User: A phenylalanine on a loop of my target, a bacterial NAD(P)H-dependent oxidoreductase, lies against the second helix of a 65-residue minibinder.

Target: MKIIAFAGSLRSGSFNKSLLKAAIEEASDSLEIEIFDLDGIPLFNADIETEGDPKRVSEFKDAIRSADGILIASPEYNHGMTGVTKNAIDWASRPGNDMPIGGKPVGILGASPGITGTARSQDQLRQSLKSVGAHCMPKPELLLFRAHEKFDNQGNLTDDSTRRFLGKYLKAFEEWIKPFT

Starting binder: MKDLDELTDEEIEELAQRYVEKNRDRYEAALRSGKKSPKEVENEFLVEFQWLYGNDDDFYDWLFD

The two are predicted to dock like this:
Amino acid sequence: MKIIAFAGSLRSGSFNKSLLKAAIEEASDSLEIEIFDLDGIPLFNADIETEGDPKRVSEFKDAIRSADGILIASPEYNHGMTGVTKNAIDWASRPGNDMPIGGKPVGILGASPGITGTARSQDQLRQSLKSVGAHCMPKPELLLFRAHEKFDNQGNLTDDSTRRFLGKYLKAFEEWIKPFT
Amino acid sequence: MKDLDELTDEEIEELAQRYVEKNRDRYEAALRSGKKSPKEVENEFLVEFQWLYGNDDDFYDWLFD
């Protein structure tokens, strides 16, 4: 099954980019996870859309359309999803009569330095995904708290307990996708 | 029962401490083994707590039983 994954962050040191790297390592061979970097995707603007989708937007939409499932690593700022995350959803929901993300199974996970592990941003993101007709897996959730203690300087996951539950999460996600394929 | 996204950091810490107390024998045995630092043992129980709280429908009732 082909999975397109993205982190809701542009910075290279994002824990959510590191979380996706760990997800690739923990996933079974049946989940072919490819990370799409959101760098180069502009803020959604209907004037830009009218002129034709920018190249990076077209590539993103094509990746989403071709995917059997979508995996989103959601940071949390100010109790909500990032502008980067929301912007990706906004572009992936266009055009409204043929939404690339519509009908796709989606998994959410997240990493943060705090004790909630992005629980609040994930709840907000579920609402947005529901609005655009995506099928977000309701459980299990994966909340990587105290992320600054769980990744090394190269962004490798070093916490064995977290790695174990990430593996359980990815197995559940694989089962979530199957009925949609 | 409140979902994790509705709790304050302090409330989460209090619930996690209750989980440790309900597992006191296992927690103390892990410390006595010397295989892991006290911080590593605490982390394992916190990771377990978060997974169970968010994903096991019976966990809250068990925690307060």

Model: That is the target's Phe145. All structures and binding effects here are computed predictions, with no experiments behind them. Each candidate is compared with the template, the best design so far. Substitutions are in the binder, and contact partners are the target's.

User: What happens with asparagine 43 to glutamine? The asparagine, on helix 2, hydrogen-bonds to Asp159.

Model: The candidate ranks lower. It cannot be placed reliably on the target, so contacts offer no explanation.

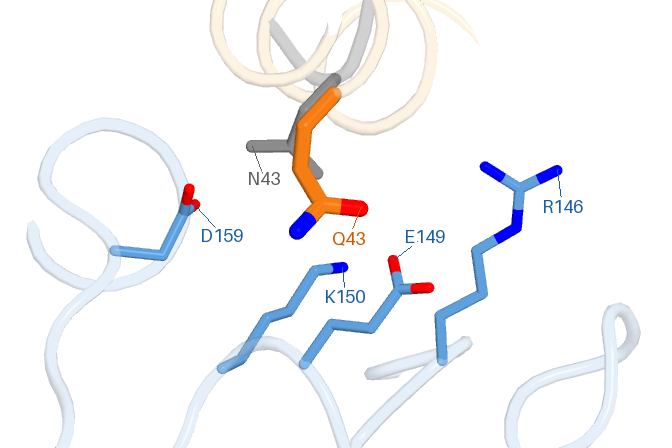
Asparagine 43 (gray) to glutamine (orange), with the target's Lys150 and Asp159 in blue. Dashes in these pictures mark polar contacts in a single prediction; the text goes by what most predictions agree on, which may be fewer bonds.

User: And aspartate 5 to serine? This loop residue touches Ala119, Arg120 and Asp123.

Model: It scores above the start and becomes the template. Serine keeps a backbone hydrogen bond to Arg120 and bonds to Asp123, probably replacing repulsion between two acids with attraction.

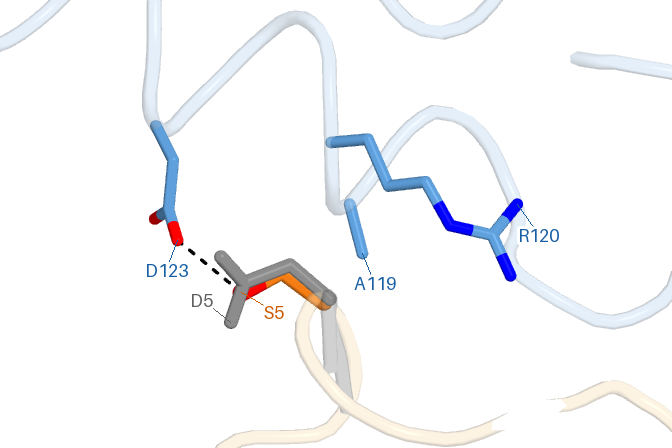
Aspartate 5 to serine, beside target Ala119, Arg120 and Asp123.

User: Leucine 46 to tyrosine with tryptophan 51 to isoleucine? On helix 2, the leucine meets Phe145, and the tryptophan Pro140, Phe165, Lys168 and Tyr169.

Model: This ranks far lower. Tyrosine adds Ile115 and Arg146, but isoleucine retains only Phe165. Losing the broad ring is a plausible cause, though neither substitution is isolated.

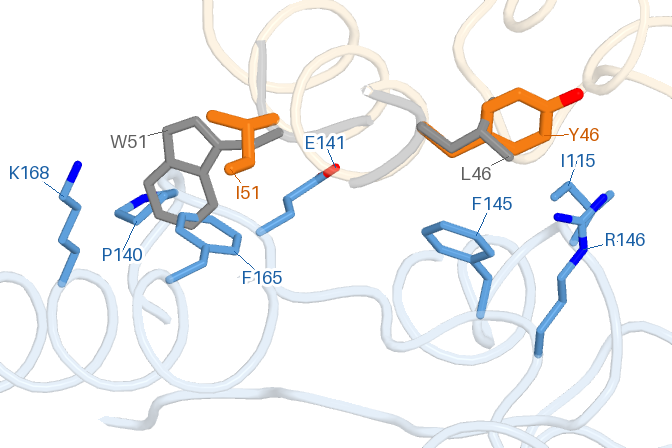
Leucine 46 to tyrosine and tryptophan 51 to isoleucine, near target Phe145 and Phe165.

User: Leucine 46 to isoleucine, at Phe145, with glutamate 48 to aspartate? The glutamate grazes Phe165.

Model: The pair underperforms in silico. Isoleucine keeps Phe145 and aspartate gains a salt bridge to Arg164, but binder Ser5 loses its backbone bond to Arg120. Both newcomers favor helices less, which may contribute.

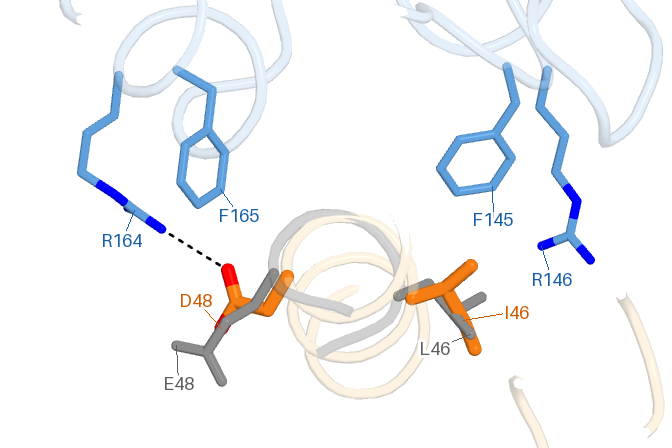
Leucine 46 to isoleucine and glutamate 48 to aspartate, near target Phe145 and Arg164.

User: Leucine 4 to glycine, asparagine 43 to histidine and leucine 46 to alanine? The originals respectively skim Ala119 and Leu143, bond to Asp159, and touch Phe145.

Model: The candidate scores far below the template, with no dependable placement. Trimming two leucines may cost hydrophobic contact, but the effects cannot be separated.

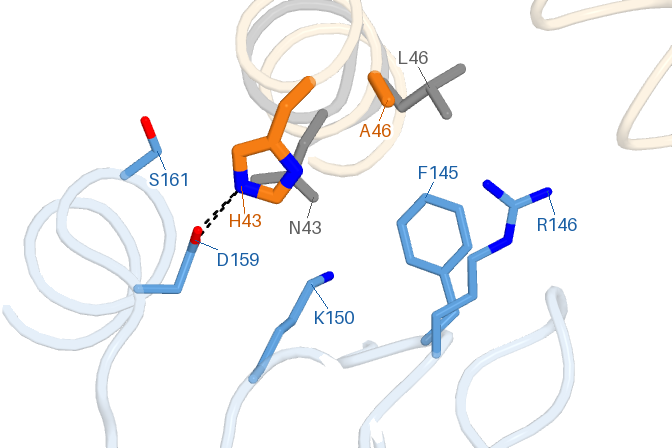
Asparagine 43 to histidine and leucine 46 to alanine, near target Asp159 and Phe145.

User: Glutamate 44 to aspartate with leucine 46 to methionine? The glutamate brushes Ser161, while the leucine rests on Phe145.

Model: This ranks higher, and both carry forward. Methionine spans Ile115 and Phe145, while aspartate sits near the like-charged Asp159. The flexible hydrophobic chain seems the likelier contributor.

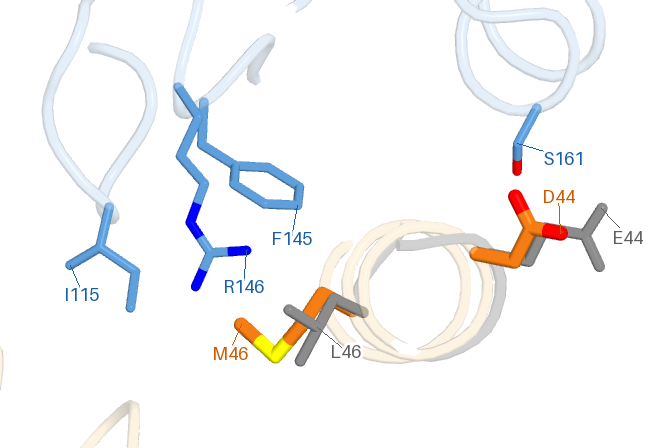
Glutamate 44 to aspartate and leucine 46 to methionine, near target Ser161, Ile115 and Phe145.

User: Aspartate 3 to arginine with leucine 4 to tyrosine? In this loop, the aspartate lies near Asp123, and the leucine skims Thr116, Ala119 and Leu143.

Model: The candidate is predicted to bind more tightly and becomes the template. Arginine forms a salt bridge with Asp123; tyrosine lies against Thr116 and Leu143 and hydrogen-bonds to Ile115's backbone. Charge matching and fuller packing may both help.

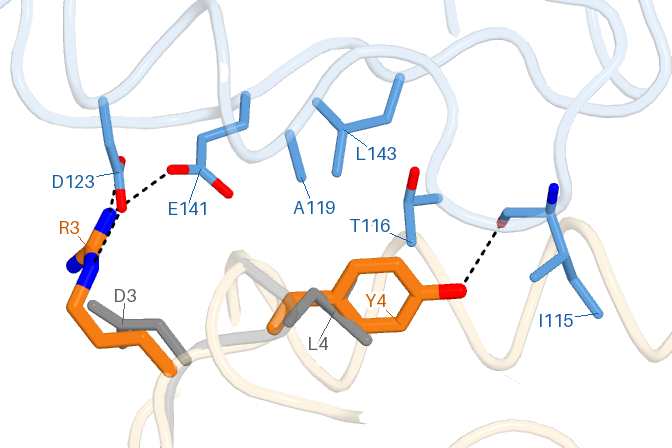
Aspartate 3 to arginine and leucine 4 to tyrosine, near target Asp123, Ile115 and Leu143.

User: Glycine 54 to arginine with asparagine 55 to lysine? On helix 2, the glycine grazes Glu141; the asparagine touches Pro140 and bonds to Glu141's backbone.

Model: It ranks lower. Arginine pairs with Glu141 and lysine makes a backbone bond to Lys139, but the asparagine's contacts vanish, as does binder Tyr4's hydrogen bond. The new salt bridge apparently cannot compensate.

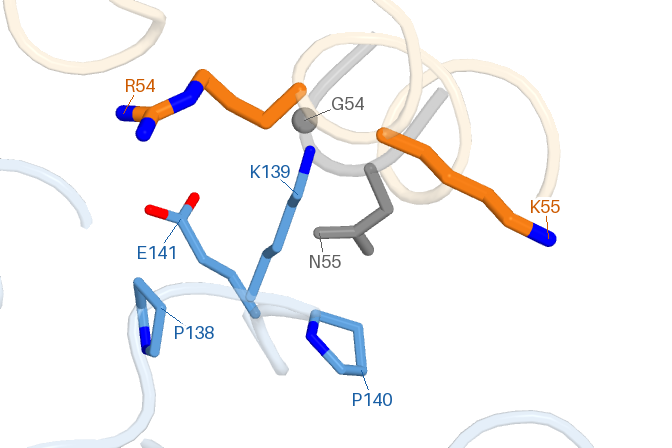
Glycine 54 to arginine and asparagine 55 to lysine, near target Lys139, Pro140 and Glu141.

User: Glutamate 42 to phenylalanine, glycine 54 to valine and aspartate 56 to glycine? The glutamate, on helix 2, pairs with Arg146, the glycine grazes Glu141, and the loop aspartate has no lasting partner.

Model: This ranks about level, so the template stays. Phenylalanine loses the salt bridge, valine rests against Glu141, and the new glycine brushes Lys139. Gains and losses may cancel.

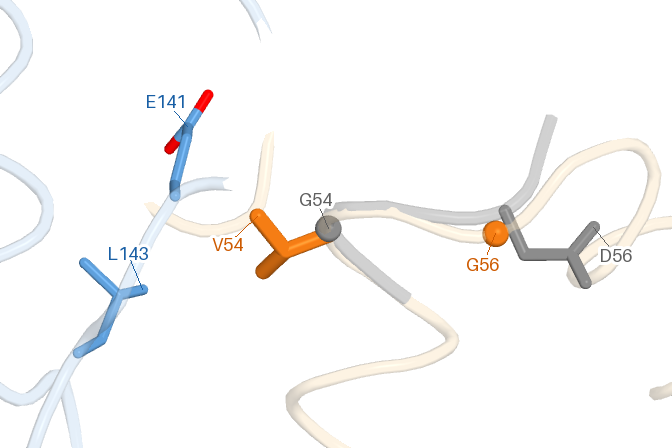
Glycine 54 to valine and aspartate 56 to glycine, with target Glu141 and Leu143.

User: Tryptophan 51 to valine alone, where the ring meets Pro140, Phe165, Lys168 and Tyr169?

Model: Predicted binding is weaker. Valine reaches only Phe165, which binder Val47 stops touching. Like isoleucine, it appears too small to cover this patch.

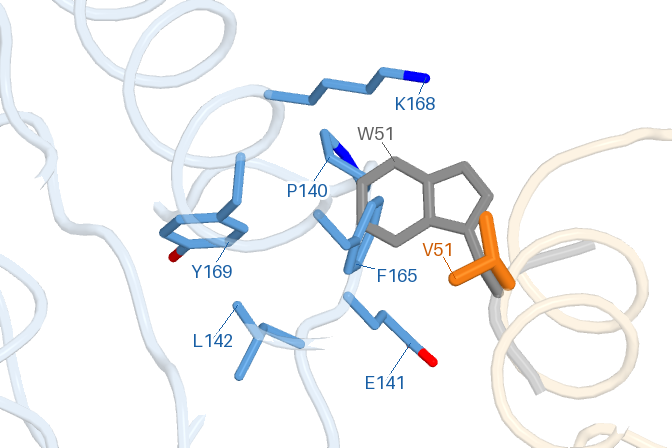
Tryptophan 51 to valine, among target Pro140, Phe165, Lys168 and Tyr169.

User: Valine 47 to glutamine with asparagine 55 to tyrosine? The valine contacts Phe145, Ser161 and Phe165; the asparagine, Pro140 and Glu141.

Model: They score below the template. Glutamine loses Ser161, tyrosine loses the bond to Glu141, and binder Asn43 trades Asp159 for Arg146 and Glu149. The missing backbone bond, or a polar amide between phenylalanines, could be responsible.

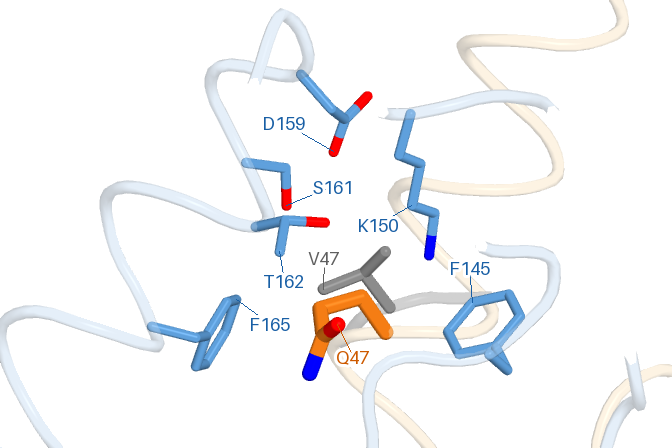
Valine 47 to glutamine, near target Phe145, Ser161 and Phe165.

User: What about glutamate 42 to phenylalanine by itself, opposite Arg146?

Model: It underperforms in silico. The ring finds no stable partner, and both the salt bridge and binder Tyr4's hydrogen bond disappear. This suggests its earlier companions offset a cost.

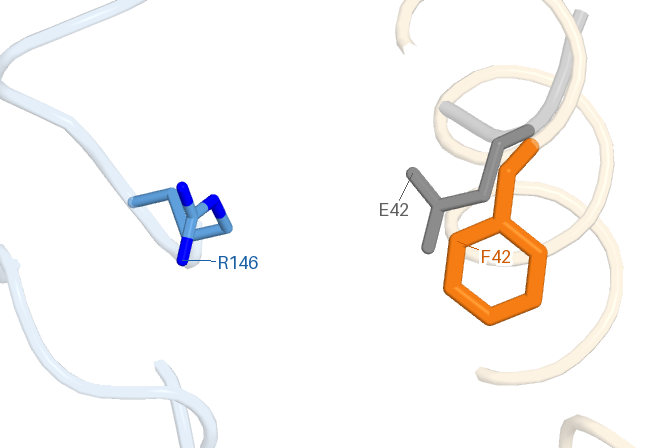
Glutamate 42 to phenylalanine, beside target Arg146.

User: Glutamate 48 to tryptophan with glutamine 50 to arginine? The glutamate now rests on Phe165, the glutamine on Leu143 and Phe145.

Model: The ranking hardly moves, and neither is kept. Those contacts persist and tryptophan adds Arg164, so the swaps may largely reproduce the existing packing.

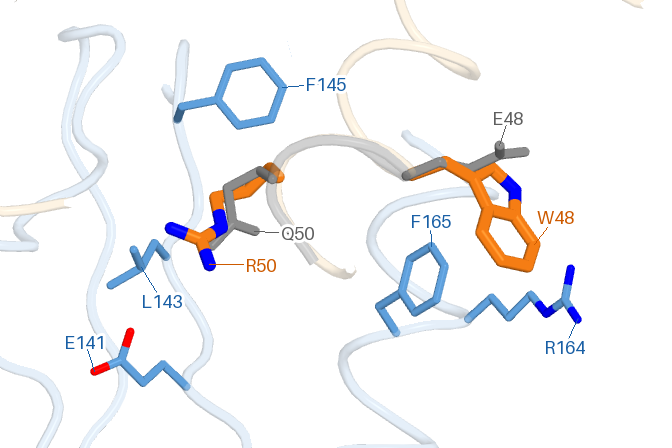
Glutamate 48 to tryptophan and glutamine 50 to arginine, near target Arg164, Phe165 and Phe145.

User: Serine 5 to tryptophan? The serine touches Ala119 and bonds to Arg120 and Asp123.

Model: That ranks lower. Tryptophan keeps those partners, but binder Arg3 loses its salt bridge and binder Tyr4 its hydrogen bond. The bulk probably displaces its loop neighbors.

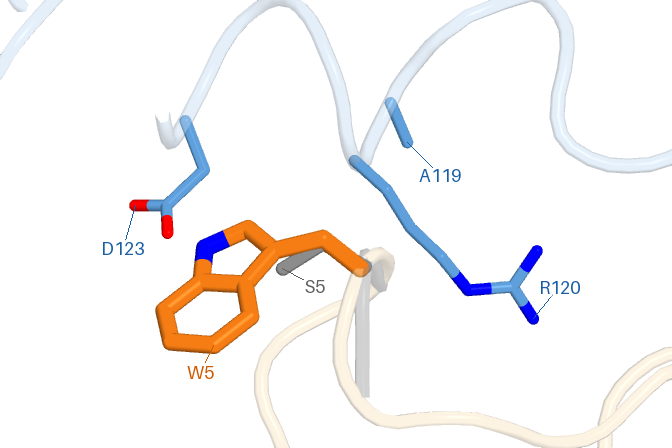
Serine 5 to tryptophan, beside target Ala119, Arg120 and Asp123.

User: Methionine 1 to arginine, at the terminus, with tyrosine 27 to phenylalanine, on helix 1? Neither original consistently touches the target.

Model: The candidate roughly ties with the template, which stays. Neither replacement engages the target, which likely explains the tie.

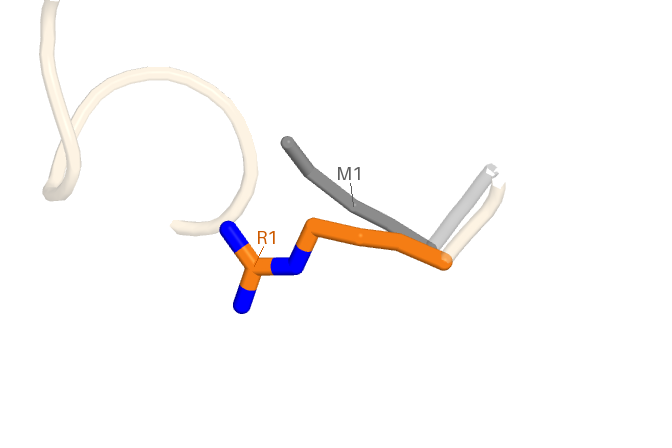
Methionine 1 to arginine, with no target residue close enough to draw.

User: Glutamate 42 to tyrosine with asparagine 55 to tryptophan? The originals bond to Arg146 and Glu141's backbone, respectively.

Model: This is predicted to bind more weakly. Tyrosine has no lasting partner, while tryptophan lies against Lys139 and Pro140. Aromatic bulk seems a poor exchange for those polar bonds.

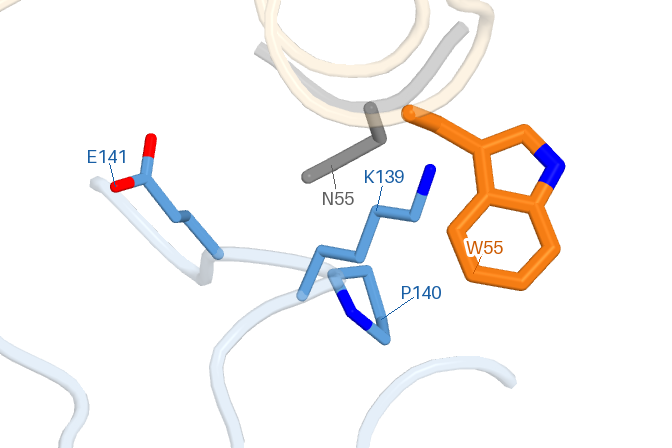
Asparagine 55 to tryptophan, near target Lys139, Pro140 and Glu141.

User: Aspartate 25 to glutamate, glycine 54 to valine and tryptophan 62 to tyrosine? The glycine grazes Glu141; the others, on helices 1 and 3, make no sustained contact.

Model: The candidate outperforms the template in silico and replaces it. Of the three, only valine engages the target, against Glu141. It may add packing and steady the helix, though the other substitutions could contribute.

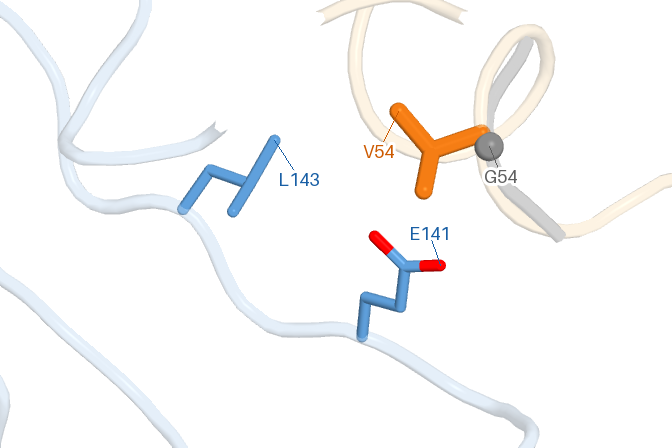
Glycine 54 to valine, near target Glu141 and Leu143.

User: Valine 47 to tryptophan with asparagine 55 to arginine? The valine sits against Phe145, Ser161 and Phe165; the asparagine against Pro140 and Glu141.

Model: It scores below the template. Tryptophan reaches more surface and bonds to Asp159 and Thr162, while arginine touches Lys139 and Pro140 but lacks the bond to Glu141. That loss, or crowding by the ring, may outweigh the gains.

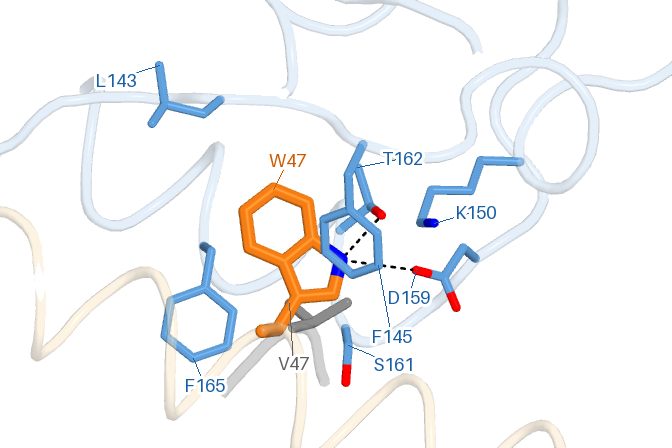
Valine 47 to tryptophan, among target Phe145, Asp159, Thr162 and Phe165.

User: Which design ranks highest overall?

Model: The current template, which scores far above the start. It carries the new binder residues Arg3, Tyr4, Ser5, Glu25, Asp44, Met46, Val54 and Tyr62, and its interface is confidently predicted.

Final binder: MKRYSELTDEEIEELAQRYVEKNRERYEAALRSGKKSPKEVENDFMVEFQWLYVNDDDFYDYLFD

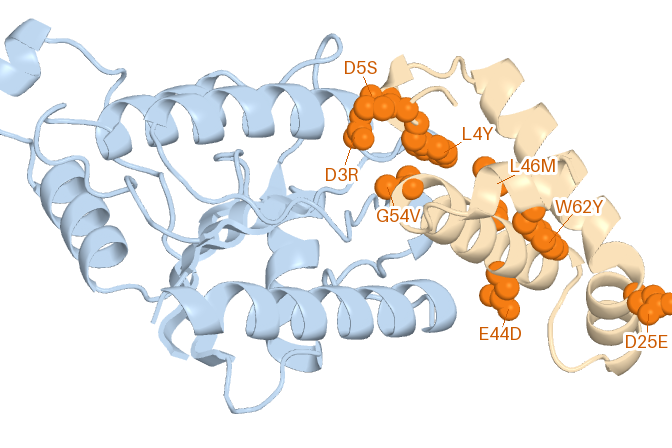
The final complex, target pale blue and binder pale orange, with side chains that differ from the start as orange spheres.

User: What does this target want from a binder?

Model: The predictions favor a hydrophobic face on binder helix 2: a large aromatic at 51 for Pro140, Phe165 and Tyr169, compact valine at 47 between the phenylalanines, and flexible methionine at 46 across Ile115 and Phe145. Valine at 54 may help too.

Around that face, they favor an acid at 42 for Arg146 and asparagine at 55 for Glu141's backbone. In the binder's opening loop, they prefer a positive charge at 3 and a small hydrogen-bond donor at 5, both facing Asp123, with tyrosine at 4 reaching Ile115's backbone. Of these preferences, only those at 5, 42 and 51 rest on single substitutions.

They disfavor shrinking the binder's Trp51, lengthening its Asn43, placing aspartate or tryptophan at 5, and giving up the polar bonds at 42 and 55 for bulkier side chains.